The target was a bacterial DUF4180 domain-containing protein.

Target sequence: MTTETRHGIPVYACPAEGAPLRDGADALEVVGAALGAGAELVVLPVERLTGDFFRLRSGVAGEIAQKFVNYRLRLAVVGDIAGHLADSAPLRDFVRESNRGRQLWFLASPAELDERLRKTV

Starting nanobody sequence: EVQLVESGGGVVQPGGSLRLSCAASGFTISNVFLPWYRQAAGIERELIASIFFGRLKYYVDSVKGRFTISRDNSENTMYLQMNSLRAEDTGLYYCATSPPYGGKDLNVWGQGTLVTVSS

Modelled complex:
Amino acid sequence: MTTETRHGIPVYACPAEGAPLRDGADALEVVGAALGAGAELVVLPVERLTGDFFRLRSGVAGEIAQKFVNYRLRLAVVGDIAGHLADSAPLRDFVRESNRGRQLWFLASPAELDERLRKTV
Amino acid sequence: EVQLVESGGGVVQPGGSLRLSCAASGFTISNVFLPWYRQAAGIERELIASIFFGRLKYYVDSVKGRFTISRDNSENTMYLQMNSLRAEDTGLYYCATSPPYGGKDLNVWGQGTLVTVSS
């Protein structure tokens, strides 16, 4: 497993193939791989997440994100979430506010990640 | 030892207020996911309010505008201010977290504090 430096930040790109991350315990495998590769930010494809992640009252988003926080890893969820956003006003609010910070981003594409990192100071 | 201790539950009339506390020991609560869960009789626990990353607050619709989650880092304690209480708010209230120390795969739960809203 390798990282690529993007705008000075070592990034671990989690493969889209693999078992979905259903809870915080599943996220630890990705965290371990990212730390072993020396990353500071993880790209997590939407395909690796379940519907429960996007259903905020399940608590799954918080459990998964907490593991990354615990190891000082930033997280970027990359892919198309329009269907989830259409179904949930709380998720729309959460994604908007999360994208204003630096800890957890929801981005449509890897190109958007590069743009965000270029603008982050 | 990692512990969460809820307190502040009690019996109130509809329209009343309560303030719940979740006191943490063995870890620092700053910059972590801080959820409150509620369990009514015969129903699974559900997340009702939380703080993500030390600042992002979430509330389920049924409590939004009535409940306020907060924290006090100097007391290492999370709070849930509950106003305009209704009978359906009756239940056991828990805090939980996955602390960064010692139990990385474990969620730590408090024992719960009972809130009864009776007419």

All structures and binding effects described here were predicted by computation, and none was measured.

## Variant 1

The triple mutation Asn31Tyr/Leu56Asn/Pro100Leu was expected to reduce affinity relative to the starting nanobody. Originally, binder Leu56 lay against target Glu97 and Ser98, binder Pro100 met target Asn70, and binder Asn31 grazed target Val69. The variant could not be placed reliably on the target, and no single mutation could be blamed.

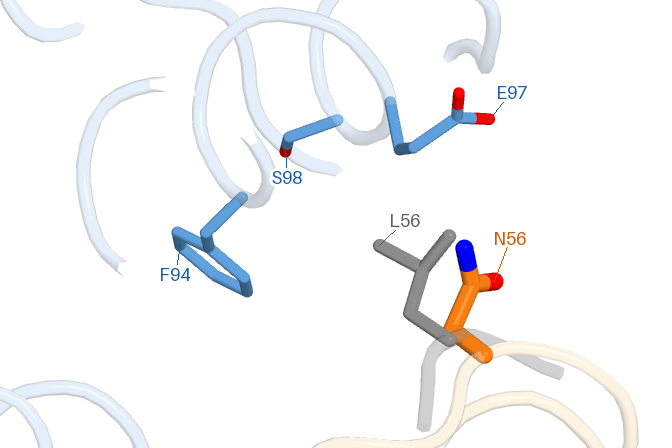
Leu56Asn overlaid on the earlier pose, with the old side chain in gray, the new one in orange and target Phe94, Glu97 and Ser98 in blue. Dashes in these pictures mark polar contacts in a single prediction; the discussion ignores those that don't recur across predictions.

## Variant 2

Phe53Tyr, in CDR2, was expected to reduce affinity. The phenylalanine occupied a largely nonpolar patch formed by target Ala65, Val69, Gln103 and Leu104. An added hydroxyl may have been costly to bury there, although the variant gave no dependable pose to confirm this.

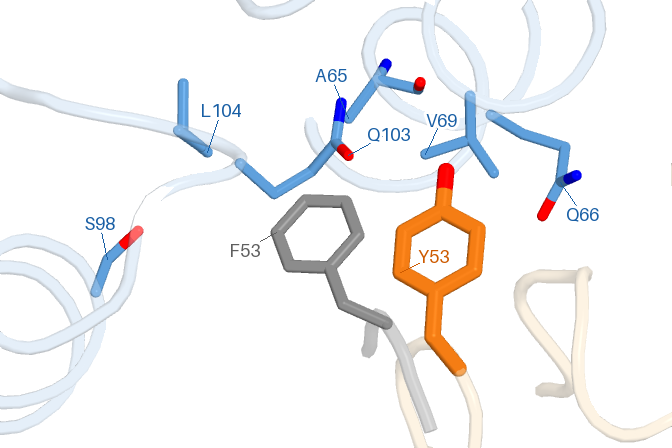
Phe53Tyr overlaid on the earlier pose, among target Ala65, Val69, Gln103 and Leu104.

## Variant 3

Reduced affinity was expected from Asp105Tyr in CDR3. The aspartate made only marginal contact with target Leu28 and Lys67, and the variant's binding mode was uncertain. Removing a negative charge near that lysine was one possible cause.

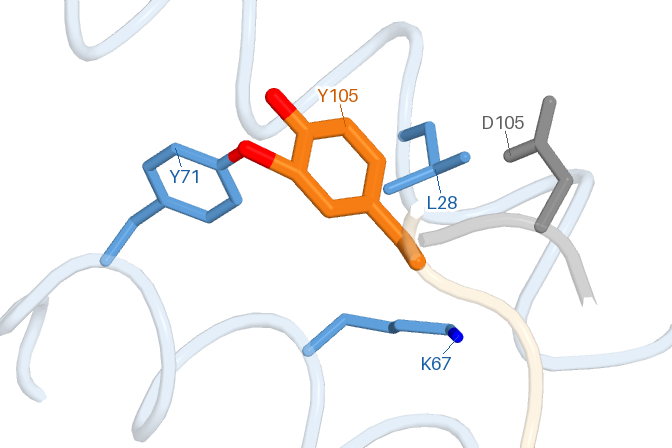
Asp105Tyr beside target Leu28, Lys67 and Tyr71.

## Variant 4

Val32Leu, in CDR1, was expected to enhance affinity greatly, giving the best design so far. Valine had scarcely reached target Gln66, whereas the longer leucine rested against it. Binder Phe52 and Tyr58 also gained contacts with target Ala61 and Arg57, respectively. Closer packing apparently outweighed the loss of a salt bridge from binder Lys64 to target Asp93 and a hydrogen bond from binder Ser98 to target Lys67.

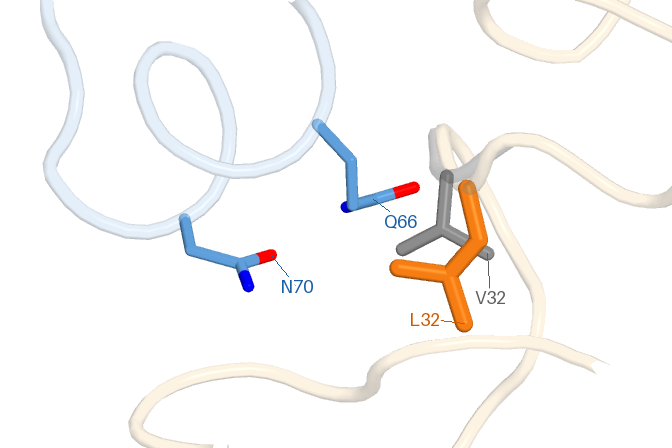
Val32Leu beside target Gln66 and Asn70.

## Variant 5

Made on this new background, Leu32Lys was expected to reduce affinity sharply. Lysine still lay against target Gln66, but the backbone hydrogen bond between binder Ser98 and target Asn70 disappeared. Reach alone thus seemed insufficient, perhaps because a charged group was poorly accommodated.

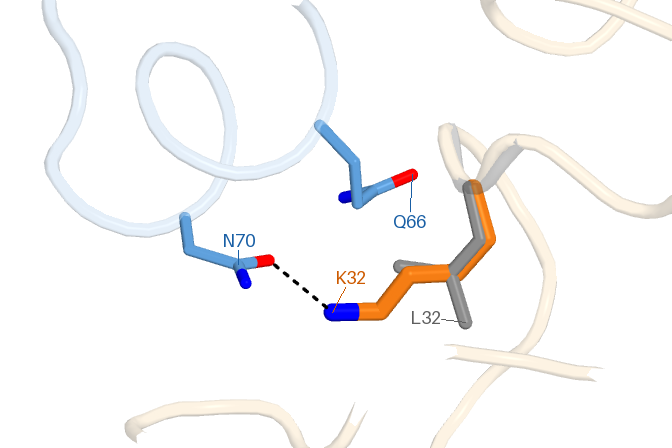
Leu32Lys beside target Gln66 and Asn70.

## Variant 6

For Phe53His/Pro99Ile/Pro100Thr, a large reduction in affinity was expected. Binder His53 kept target Gln103 but lost Ala65, Val69 and Leu104, while binder Phe52 left its own partners for target Ala65 and Val69. In CDR3, Ile99 remained peripheral and Thr100 only brushed target Asn70 and Tyr71. Disrupted hydrophobic packing was a plausible cause, though the mutations were not separated.

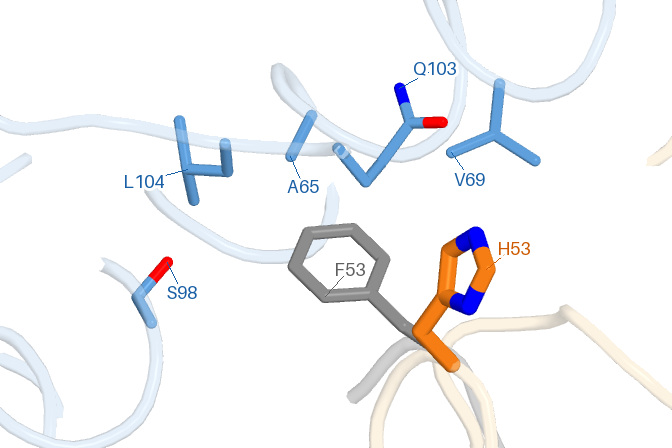
Phe53His among target Ala65, Val69, Gln103 and Leu104.

## Variant 7

Tyr101Arg was expected to leave affinity essentially unchanged and was not retained. Neither side chain made a persistent contact with the target, which probably explained why this CDR3 position tolerated such different chemistry.

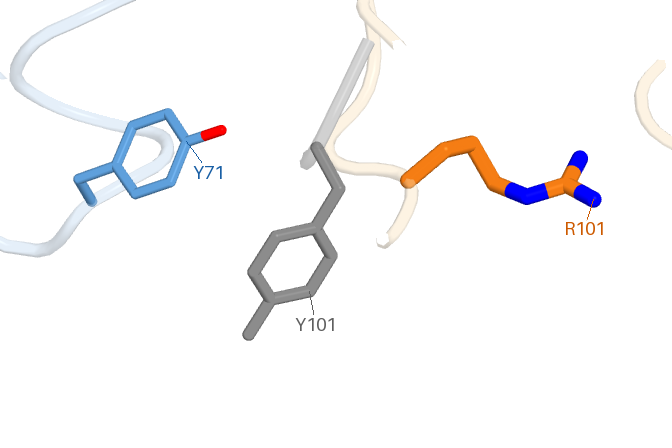
Tyr101Arg shown with target Tyr71.

## Variant 8

Phe33His, in CDR1, was expected to reduce affinity substantially. Histidine preserved the packing against target Gly62 and Gln66 and the backbone hydrogen bond to Gln66, while binder Phe52 lost target Ala61. These modest changes did not explain the size of the effect, although a smaller, more polar ring might have covered the helix less well.

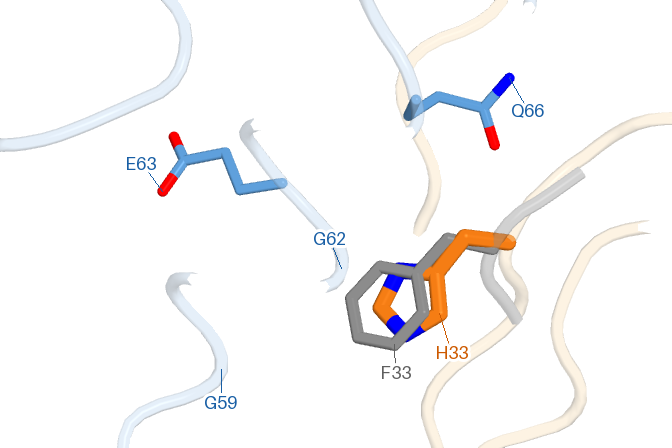
Phe33His with target Gly59, Gly62, Glu63 and Gln66.

## Variant 9

Together, Asn31Gln/Leu56Thr/Pro100Leu were expected to reduce affinity. Binder Thr56 retained target Phe94 but lost the leucine's contacts with Glu97 and Ser98, and binder Phe53 lost target Leu104. Binder Gln31 stayed marginal, while Leu100 added target Tyr71 and binder Asp105 gained hydrogen bonds to target Asn70 and Tyr71. The losses in CDR2 may have outweighed these gains in CDR3.

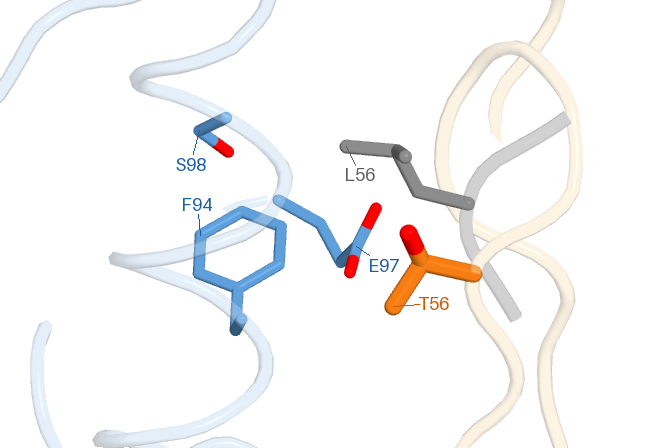
Leu56Thr beside target Phe94, Glu97 and Ser98.

## Variant 10

With Tyr58Gln, affinity was expected to fall. The CDR2 tyrosine had spanned target Leu56, Arg57 and Pro90, whereas glutamine packed against only the first and hydrogen-bonded to the Pro90 backbone. Elsewhere the binder gained hydrogen bonds but lost packing against target Ala61 and Ser98. Polar contacts appeared to be a poor substitute for the ring's broad surface.

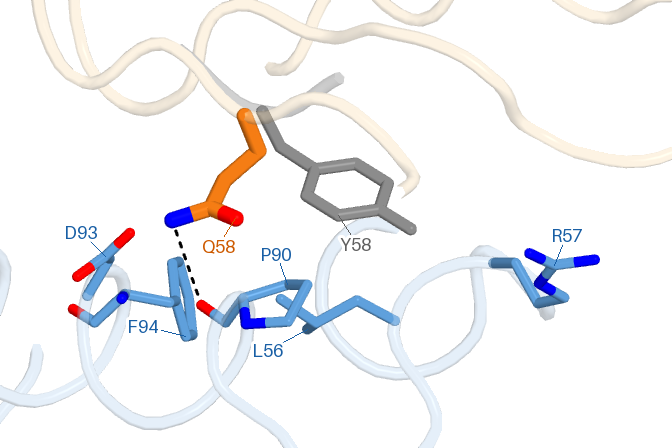
Tyr58Gln with target Leu56, Arg57 and Pro90.

## Variant 11

Phe33Trp/Pro100Tyr/Tyr101Val was expected to enhance affinity, and all three mutations joined Val32Leu in the best design so far. The larger ring of binder Trp33 covered target Gly59, Gly62 and Glu63 in place of Gly62 and Gln66, and the backbone hydrogen bond to Gln66 persisted. Binder Tyr100 reached target Tyr71 as well as Asn70, and binder Asp105 hydrogen-bonded to both. Some CDR2 packing was lost or rearranged, and this variant alone could not apportion the benefit.

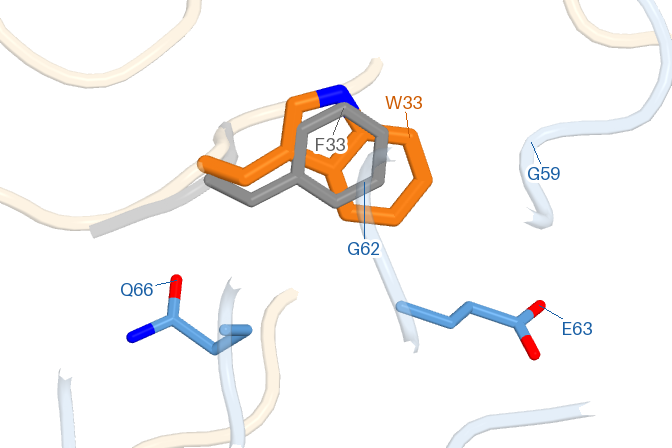
Phe33Trp with target Gly59, Gly62, Glu63 and Gln66.

## Variant 12

The reversion Trp33Phe was expected to reduce affinity, isolating a contribution from the tryptophan. Phenylalanine kept target Gly62 and the backbone bond to Gln66 but no longer reached Gly59 or Glu63. Because glycines leave the backbone exposed, this surface probably suited the broader indole ring.

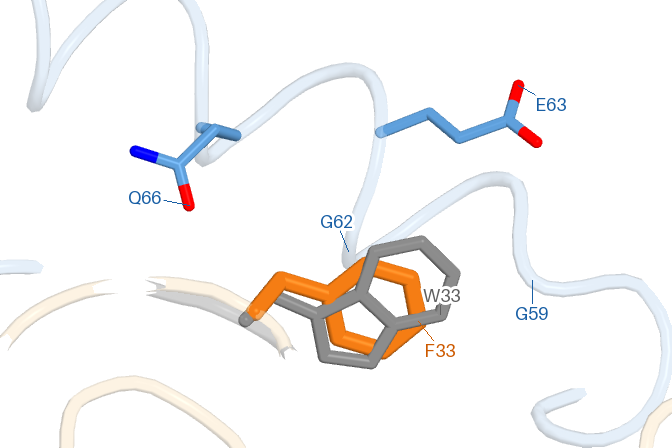
Trp33Phe with target Gly59, Gly62, Glu63 and Gln66.

## Variant 13

No appreciable change in affinity was expected from Tyr58Phe, and tyrosine was kept. Both rings contacted target Leu56, Arg57 and Pro90, suggesting that the aromatic surface mattered more than the hydroxyl.

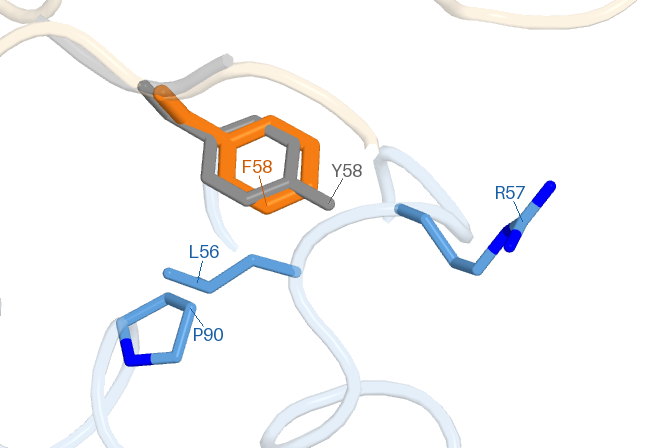
Tyr58Phe beside target Leu56, Arg57 and Pro90.

## Variant 14

Phe53Thr/Leu56Val/Tyr58Pro was expected to reduce affinity severely. Binder Thr53 met target Gln103 instead of Ala65, Gln66 and Val69, while binder Val56 lost hold of target Phe94 and Glu97. Binder Pro58 exchanged the tyrosine's partners for target Phe94. The nanobody also shifted on the target, consistent with three smaller side chains no longer filling the CDR2 interface.

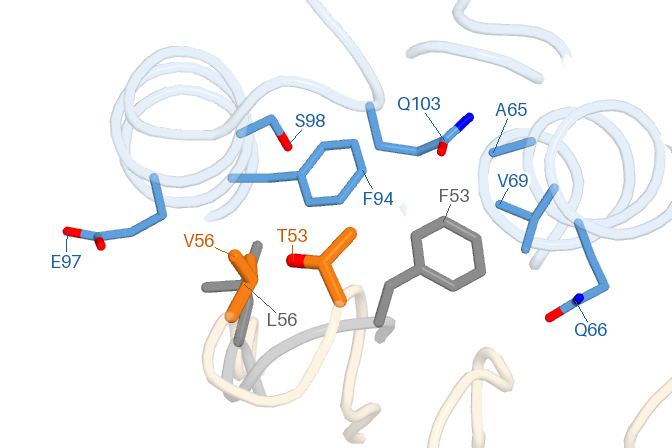
Phe53Thr and Leu56Val with target Ala65, Gln66, Val69, Phe94, Glu97 and Gln103.

## Variant 15

Lower affinity was expected for Trp33Met/Tyr58Ile/Ser98Asp. Binder Met33 lay against target Gln66 and Val69, away from the glycine surface, and binder Ile58 left the tyrosine's site for target Asp93 and Phe94. Binder Asp98 preserved the backbone hydrogen bond to target Asn70. Removing two aromatic rings was a likely cause, but a cost from the new charge could not be excluded.

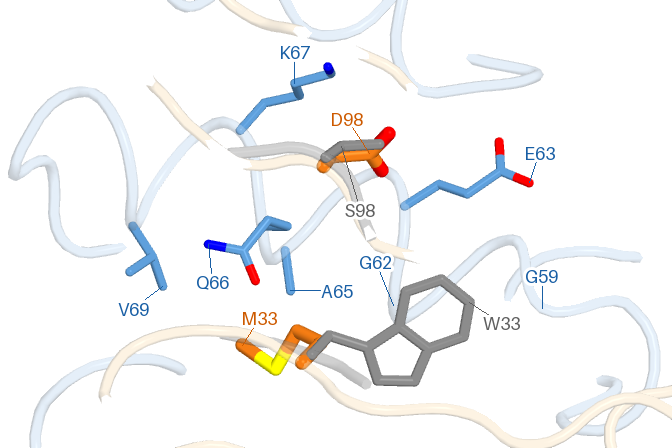
Trp33Met and Ser98Asp with target Gly59, Gly62, Glu63, Gln66, Lys67 and Val69.

## Variant 16

On its own, Trp33Leu was expected to reduce affinity greatly. No reliable pose emerged, so the new contacts were unknown. A compact, branched side chain presumably could not replace the flat ring across target Gly59, Gly62 and Glu63.

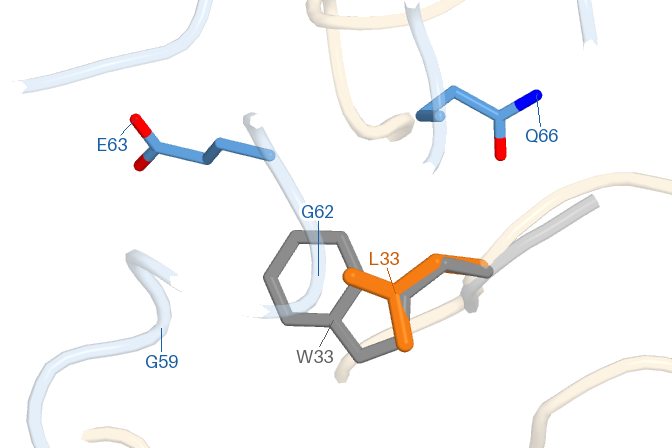
Trp33Leu overlaid on the earlier pose, with target Gly59, Gly62, Glu63 and Gln66.

## Variant 17

Leu32Asn/Trp33His/Tyr58Met was expected to bring a steep reduction in affinity. Binder Asn32 hydrogen-bonded to target Gln66, which leucine touched only lightly in this background. However, binder His33 lost target Gly59 and Glu63, and binder Met58 lost target Arg57 and Pro90. The new bond apparently failed to compensate for the diminished aromatic packing.

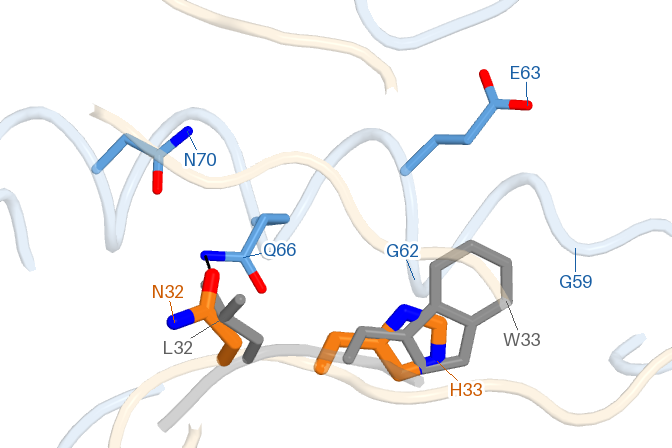
Leu32Asn and Trp33His with target Gly59, Gly62, Glu63, Gln66 and Asn70.

## Variant 18

Tyr100Leu was expected to enhance affinity and was retained. Like tyrosine, leucine rested against target Asn70 and Tyr71, so the local contacts did not explain the gain. Elsewhere, binder Trp33 gained packing against target Gln66 as binder Phe53 lost it, and binder Phe52 recovered target Ala61 and Gly62. The smaller side chain may have let the other loops settle more closely.

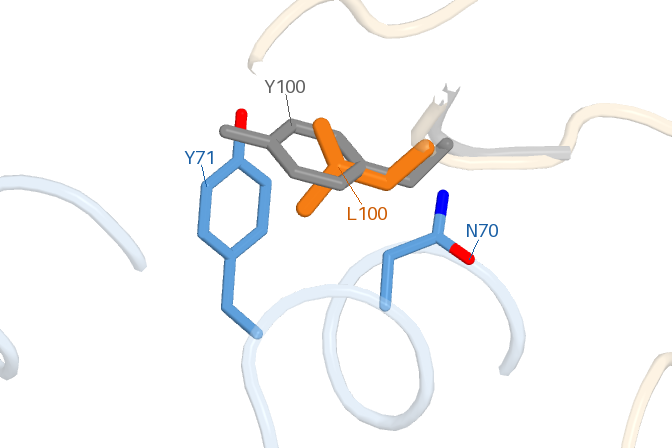
Tyr100Leu beside target Asn70 and Tyr71.

## The final design and the target's preferences

Variant 18 was the best design overall. It carried Val32Leu/Phe33Trp/Pro100Leu/Tyr101Val, which together were expected to enhance affinity greatly over the starting nanobody.

Final sequence: EVQLVESGGGVVQPGGSLRLSCAASGFTISNLWLPWYRQAAGIERELIASIFFGRLKYYVDSVKGRFTISRDNSENTMYLQMNSLRAEDTGLYYCATSPLVGGKDLNVWGQGTLVTVSS

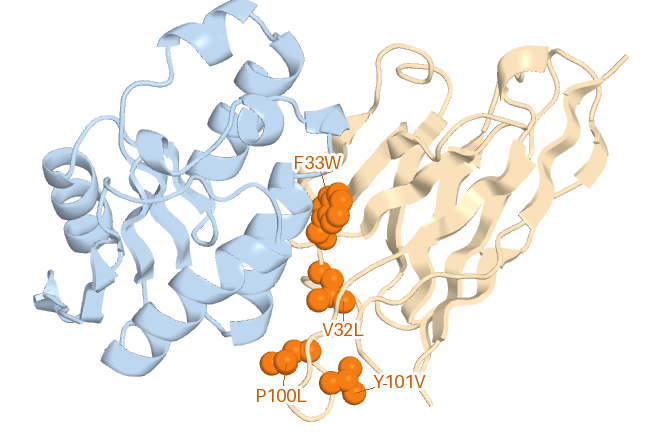
The final complex, with the target in pale blue, the binder in pale orange and the side chains that differ from the start as orange spheres.

The predictions favored aromatic and nonpolar side chains laid against the target's helices. In CDR1, they preferred leucine to valine or lysine at position 32, beside target Gln66, and tryptophan at position 33, across target Gly59, Gly62 and Glu63. In CDR2, they favored Phe53 on the patch around target Ala65 and Val69, and either tyrosine or phenylalanine at position 58, against target Leu56, Arg57 and Pro90. Binder Phe52 and Leu56 packed around target Phe94, although the former was never mutated and the latter never alone.

In CDR3, the predictions preferred leucine to tyrosine at position 100, against target Asn70 and Tyr71, and aspartate to tyrosine at position 105, where the final design formed a salt bridge with target Lys67. Binder position 101 appeared tolerant. The changes they disfavored in the binder were a positive charge at position 32, a smaller side chain at 33, a more polar one at 53 and loss of the ring at 58, even when new hydrogen bonds formed in exchange.